The target is a bacterial protein containing a BON domain.

Target sequence: MKPLTKLVATMVVLFALTGCQAMTGRTAGENIDDLTITTAVKARLAADKFSTLTRIDVDTVDRVVYLNGVVDSEHEKRRAEDIASLVGNVTKIINNLQVQTQPAPTPQ

Starting binder sequence: PPPFWKDEEIRRRMRRYMREYIEEYGEYFEGDPDSLFEEFVGDVFENPGYGPDPEIIAGMSNEEVRRMVRYFYDEFEEVFEEYLQ

Here is the predicted structure of the unmutated complex.
Amino acid sequence: MKPLTKLVATMVVLFALTGCQAMTGRTAGENIDDLTITTAVKARLAADKFSTLTRIDVDTVDRVVYLNGVVDSEHEKRRAEDIASLVGNVTKIINNLQVQTQPAPTPQ
Amino acid sequence: PPPFWKDEEIRRRMRRYMREYIEEYGEYFEGDPDSLFEEFVGDVFENPGYGPDPEIIAGMSNEEVRRMVRYFYDEFEEVFEEYLQ
């Protein structure tokens, strides 16, 4: 599923880019930089129903993504890394997330 | 001024992208708009010409990013429901 979904998504992006990129003259892929990578990682984390962006700090330097902050479980730590790995042009992911017990107030 | 992602030009462009995406791939994710939205978000935000300005997004707090993405999710779900009819 994920490899097919990624291939299909790439084809859609190419069609959509034609209208916007004509204004800049730039091609996709070669223009992805650290800000774009950070933005895409943050957006994917925010869209994911099972992880929380609120306590995760995302930084990208030279296409290396750094994940810092606190998550509630090892499962969430791995999920955040998995989500970040879906972003193209990422060279490496440094997962510094700390796993902590849930705060005293019980959220819904 | 209102948040940039509520700008009518950006909203119209995003909804157009959403319709095209759902028409092309919606059958593969029938009944599961959440998964399709996650893929849509990845594609749009990885390509600066289609998503919001990455410089502005990088400067936003995590809570603001969540509000923006929630807004786009609500728009996407509305377009997806129209597709199912």

The site centers on the target's helix from L35 to A47, where small alanine and threonine side chains sit beside positively charged K42 and R44. Target loops carrying D48, K49, L53, T54, V87 and G88 border it. All structures and binding changes here are computational predictions, and none is measured. Each variant is made from the working design, the best so far, and compared with it. Residues belong to the binder unless marked as the target's.

## Variant 1

Problem: What happens with Y21N in helix 1, E46G in helix 2 and E55D in helix 3?

Solution: Predicted affinity falls, and the binder shifts. E46 forms a salt bridge with target R44, packs against target V87 and hydrogen-bonds to the backbone of target G88. Glycine loses all of this, making it the likeliest culprit. Position 55 still touches target L35, though P54 no longer does, and position 21 has no steady contact either way.

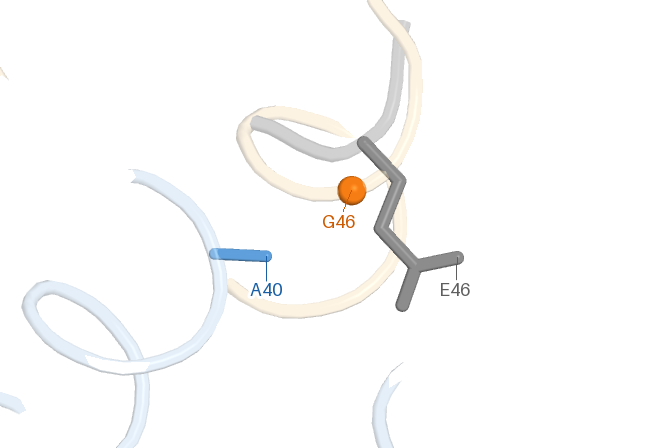
E46G near target A40, with the old side chain in gray, the new residue in orange and the target in blue. Each close-up shows one of several predicted models, with close polar atoms joined by dashes; a bond that most other predictions lack is treated as absent in the text.

## Variant 2

Problem: How does the binder fare with loop swap M60W and helix 4 swaps E63Q, V65D and Y73L?

Solution: It is far inferior by the score, and no reliable binding arrangement emerges. Of the original residues, only V65 is firmly engaged, against target K42 and L53. Putting a charge beside that leucine is plausibly costly, though bulky W60 could also interfere.

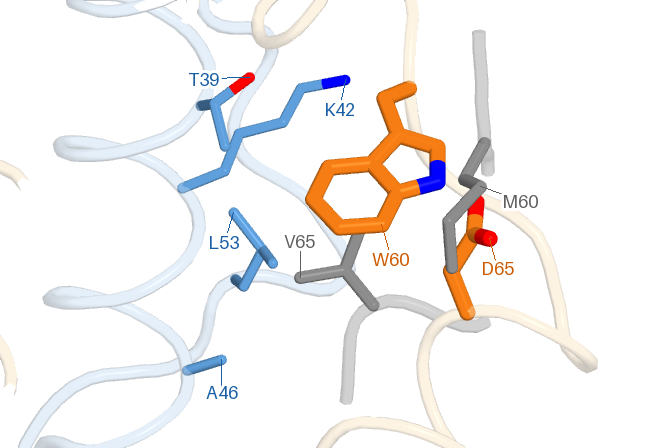
V65D and M60W overlaid on the earlier pose, with target T39, K42, A46 and L53.

## Variant 3

Problem: What follows from E39Y and V41F in helix 2, N47Q in a loop and A58G in helix 3?

Solution: Predicted affinity falls sharply, and the binder's placement becomes uncertain. In the working design, V41 fits against target A43 and A47, where phenylalanine may be too large. The other positions make little or no contact, although glycine could loosen helix 3.

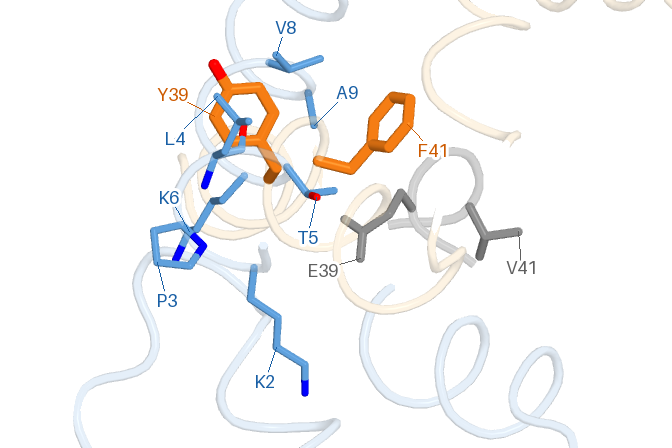
V41F and E39Y overlaid on the earlier pose, with target residues including T5, K6 and A9.

## Variant 4

Problem: What does E46R, a charge reversal in helix 2, do alone?

Solution: The variant is inferior by the score. Arginine keeps the hydrogen bond to target G88 and leans on target T36 and A40, but gives up target V87 and the salt bridge to target R44. As the binder shifts, E39 takes over that bridge while N62 loses target L53. An acid at 46 appears to suit this positively charged spot better.

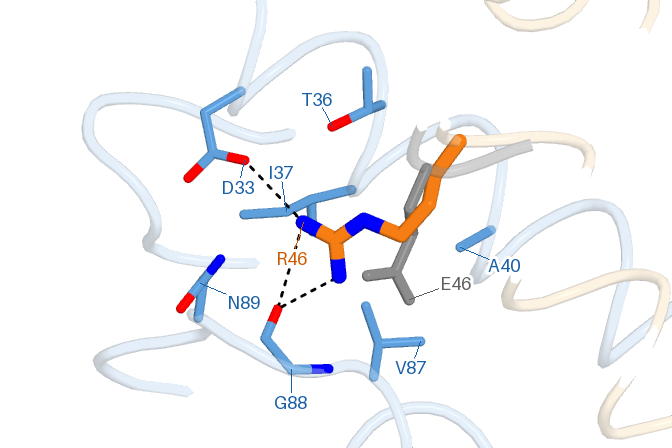
E46R with target residues including T36, A40, V87 and G88.

## Variant 5

Problem: How do Y21V and E24Y in helix 1 combine with E38A in helix 2 and V65A in helix 4?

Solution: Predicted affinity falls, with no dependable pose to inspect. Alanine shortens both E38, which rests on target A47, and V65, which meets target K42 and L53. Lost packing may outweigh any relief from removing the negative charge near target D48. Neither Y21 nor E24 has a steady contact to lose.

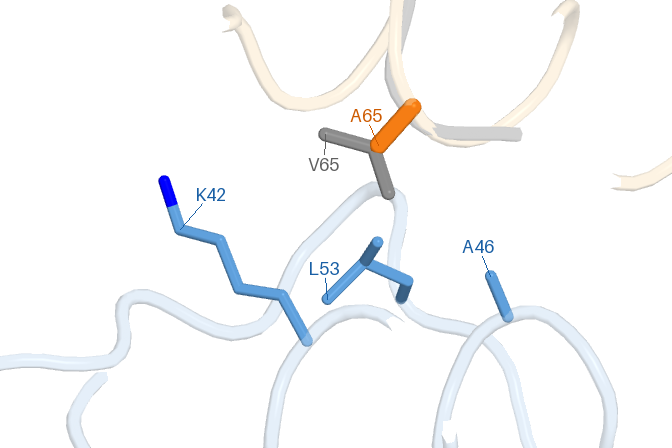
V65A overlaid on the earlier pose, with target K42, A46 and L53.

## Variant 6

Problem: What comes of R13K and Y17M in helix 1, G42Q in helix 2 and Y73N in helix 4?

Solution: By the score this design is inferior, and its position on the target is unresolved. Among the replaced residues, only G42 even brushes the target, at R44. Glutamine might crowd that approach, but the contacts establish no cause.

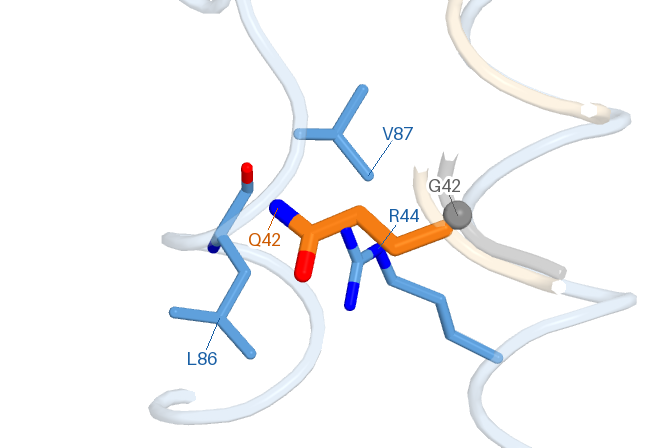
G42Q overlaid on the earlier pose, with target R44, L86 and V87.

## Variant 7

Problem: What is the effect of F29Y in helix 1, P48G in a loop and E63I in helix 4?

Solution: The binder moves and predicted affinity falls. P48 packs against target T36, whereas glycine makes no steady contact and probably leaves the loop more flexible. I63 only grazes target T54, and position 29 stays unengaged.

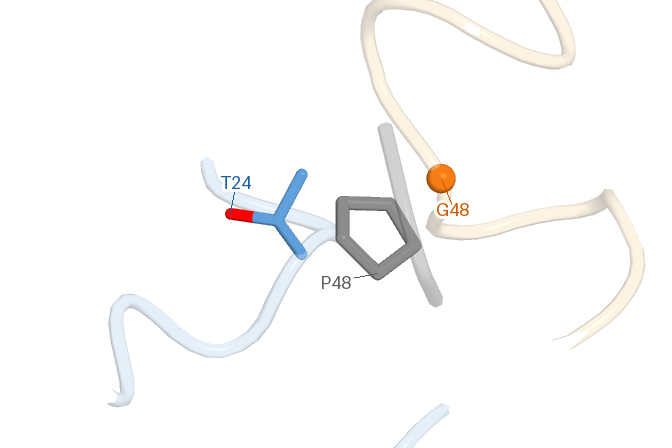
P48G with target T24.

## Variant 8

Problem: What happens when Y21L in helix 1 joins N62V and V69L in helix 4?

Solution: Predicted affinity is about level, so the working design stays. N62 hydrogen-bonds to the backbone of target L53, T54 and I56; valine instead packs against target K42, L45, A46 and T54. L69 keeps the same target partners, A43, A46 and A47, and L21 has none. New packing may offset the lost hydrogen bonds, which include that of E46 to target G88.

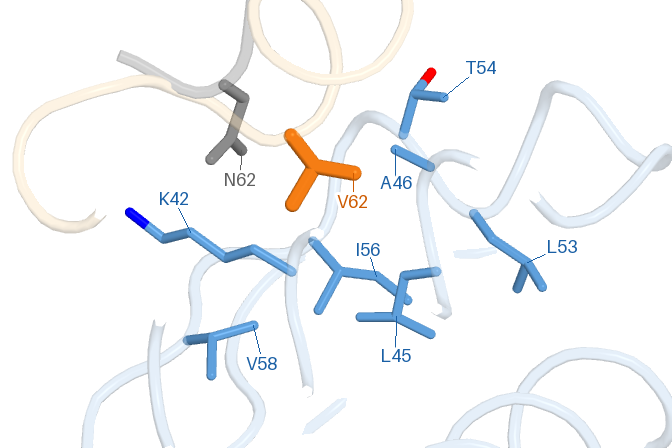
N62V with target residues including K42, L45, A46, L53 and T54.

## Variant 9

Problem: How do E38Q in helix 2, E55R and A58E in helix 3, and R66V in helix 4 perform together?

Solution: Predicted affinity rises, and this becomes the working design. Neutral Q38 keeps its contact with target A47, removes the like-charge pairing with target D48 and hydrogen-bonds through its backbone to target R44. V66 trades a hydrogen bond to target T54 for hydrophobic packing on target L53. R55 retains target L35, which E58 now also rests on. Less repulsion and better packing could both contribute, but no swap is tested alone.

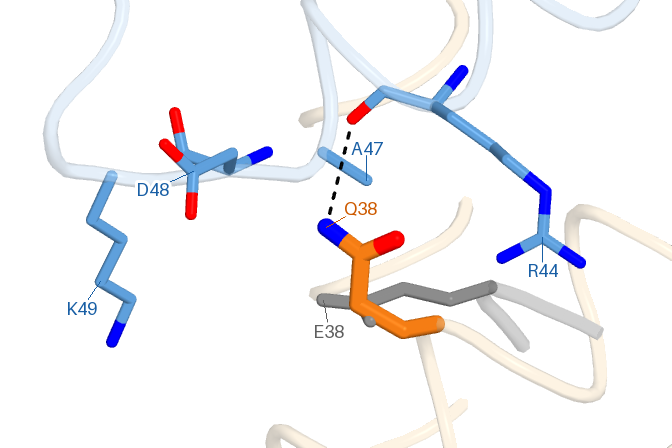
E38Q with target R44, A47, D48 and K49.

## Variant 10

Problem: Where do Q38V in helix 2, P54D in helix 3 and E63L in helix 4 lead?

Solution: The result is inferior by the score. V38 still meets target A47 but loses the hydrogen bond to target R44. D54 abandons the proline's packing on target L35 and T36, and L63 lets go of target T54. The shifted pose also breaks the salt bridge between D34 and target K49, so several losses may add up.

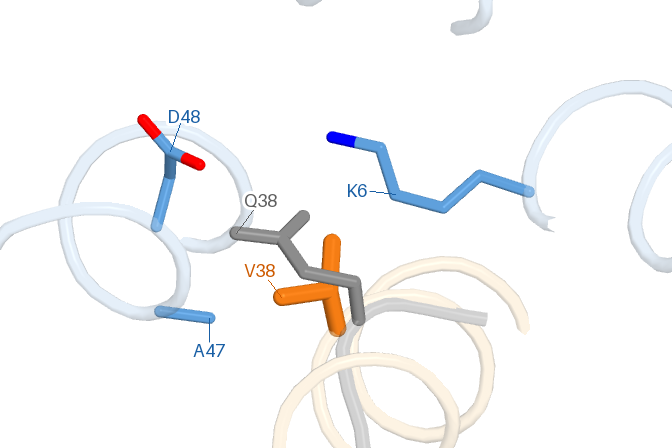
Q38V with target K6, A47 and D48.

## Variant 11

Problem: What do I57L in helix 3 and N62H in helix 4 change?

Solution: Predicted affinity falls steeply. L57 keeps the contact with target T39. Histidine at 62, however, bonds to the backbone of target T54 in place of target L53 and I56, while V65 and V66 both lose target L53. Since the variant with the smaller valine at 62 holds level, the ring's bulk may be displacing helix 4.

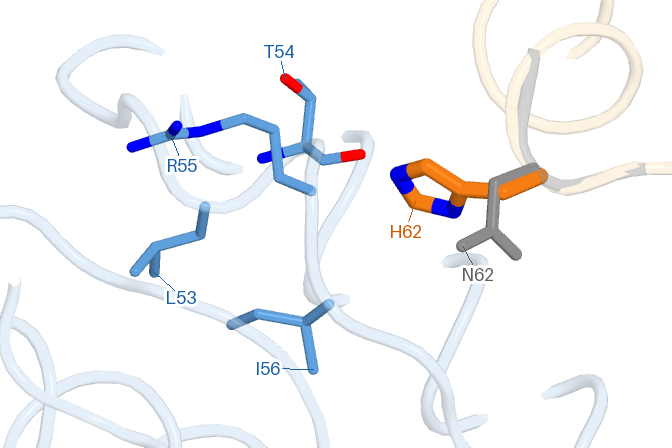
N62H with target L53, T54, R55 and I56.

## Variant 12

Problem: What does the single swap D43F in helix 2 do?

Solution: This variant is superior by the score and becomes the working design. Neither side chain touches the target steadily, so contacts do not explain the gain. Phenylalanine may favor the helix more than aspartate does, or removing a charge from this acidic stretch may help.

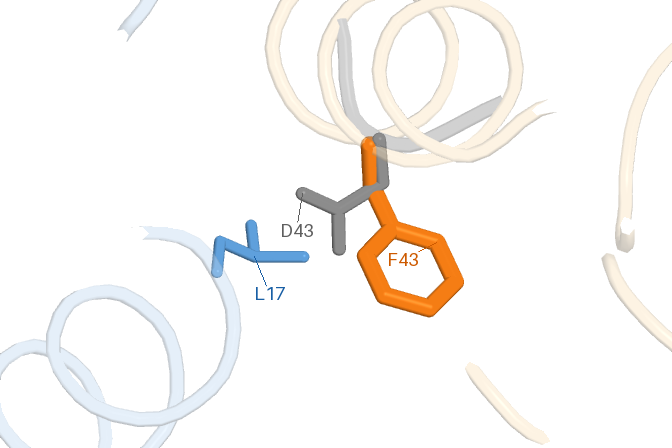
D43F with target L17.

## Variant 13

Problem: What results from Y28W in helix 1, G42W and F43I in helix 2, and E63Q in helix 4?

Solution: Predicted affinity falls a long way. W28 gains packing on target T5 and V8, and W42 on target V13 and R44, while I43 and Q63 barely reach the target. Meanwhile D34 loses its salt bridge to target K49, and F45 leaves target A40. The large rings may make their new contacts at the expense of helix 2's fit.

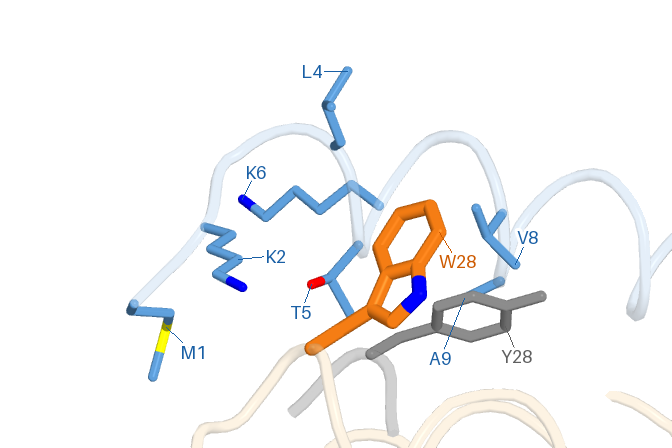
Y28W with target residues including T5 and V8.

## Variant 14

Problem: How does the binder respond to R67E and Y71F in helix 4?

Solution: The score is essentially unchanged, and the swaps are not kept. Neither position has a steady target contact before or after, which may explain why even a charge reversal is tolerated. The binder shifts and E63 leaves target T54, at no evident cost.

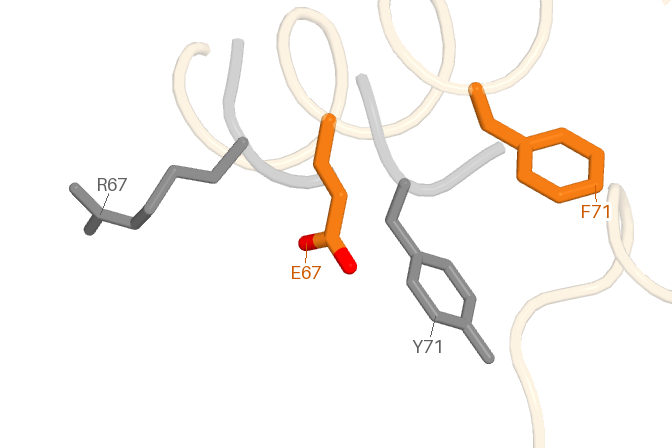
R67E and Y71F, with no target residue close enough to draw.

## Variant 15

Problem: What is the effect of G49E in the loop after helix 2?

Solution: Predicted affinity holds steady, so the working design keeps glycine. Neither residue engages the target consistently, and the loop seems to have room for a charged side chain.

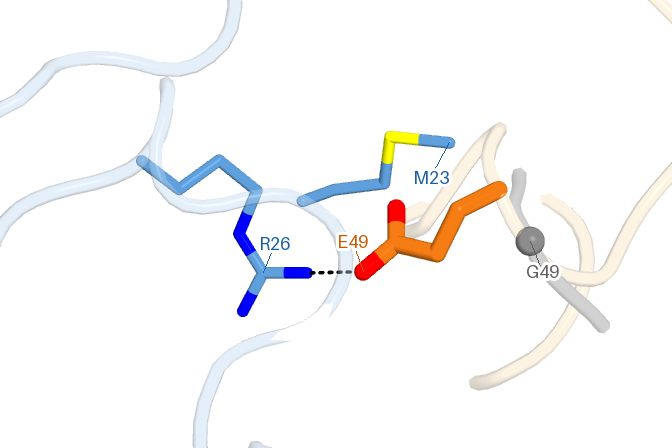
G49E with target M23 and R26.

## Variant 16

Problem: What happens with W5Y in the opening loop, I57V in helix 3 and Y73R in helix 4?

Solution: The variant is superior by the score, and all three swaps carry forward. Unlike the tyrosine it replaces, R73 reaches the backbone of target A47 and forms a hydrogen bond. The smaller V57 preserves packing on target T39, and position 5 remains uninvolved. The new bond may help, but its share cannot be separated.

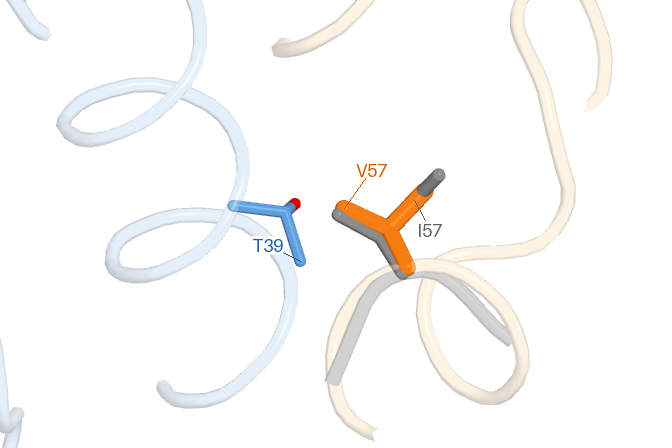
I57V with target T39.

## Variant 17

Problem: How do Y17E in helix 1 and P33L in helix 2 affect the design?

Solution: Predicted affinity rises, and both swaps are kept. Neither position contacts the target steadily, so the effect is probably indirect, perhaps through replacing a proline in helix 2. In the shifted pose, Y25 packs on target V13, and Q38 hydrogen-bonds with target R44 while leaving target A47. R73 loses its bond to target A47, suggesting that bond is dispensable.

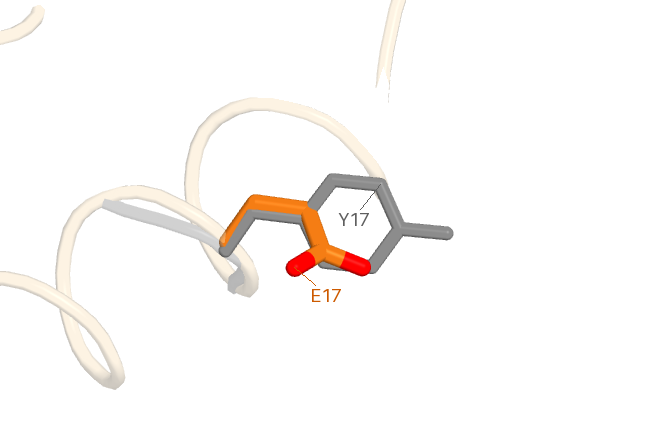
Y17E, with no target residue close enough to draw.

## The final design

Variant 17 is the overall best, far superior to the start by the score and with a confidently predicted interface. It carries W5Y, Y17E, P33L, E38Q, D43F, E55R, I57V, A58E, R66V and Y73R.

Final binder sequence: PPPFYKDEEIRRRMRREMREYIEEYGEYFEGDLDSLFQEFVGFVFENPGYGPDPRIVEGMSNEEVVRMVRYFRDEFEEVFEEYLQ

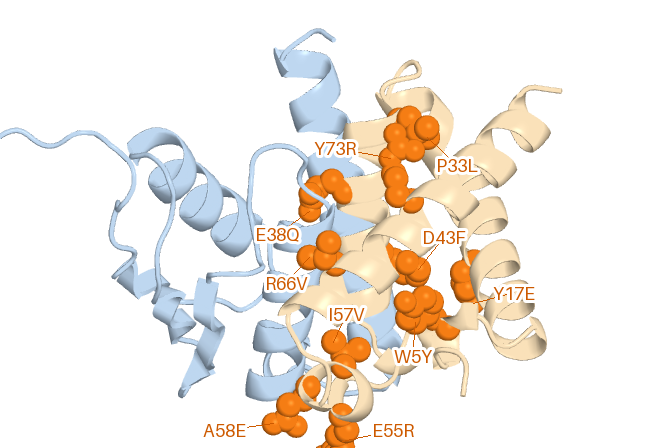
The final complex, with the target in pale blue, the binder in pale orange and side chains that differ from the start as orange spheres.

## What this target wants

The predictions favor hydrophobic cover for the target's central helix: F37, V41, F45 and V69 over its alanines, and P48, P54 and V57 along target L35, T36 and T39. Compact V65 and V66 suit target L53. Nearby, N62 hydrogen-bonds to the target backbone, though valine there appears tolerable. In the final model, Y21, Y25, F29 and F43 add nonpolar contacts with the target's N-terminal region, at M1, V13, A16 and L17.

Around this core, the predictions favor matched charges: acidic E39 and E46 for target R44, D34 for target K49, and neutral, polar Q38 beside target R44 and D48.

The clearest thing to avoid is reversing the charge at 46. Evidence from combined swaps also argues against glycine at 46 or 48, aspartate at 54, aspartate or alanine at 65, and bulky rings at 41, 42 or 62. Positions without steady contacts still deserve attention, since changing them can also raise predicted affinity.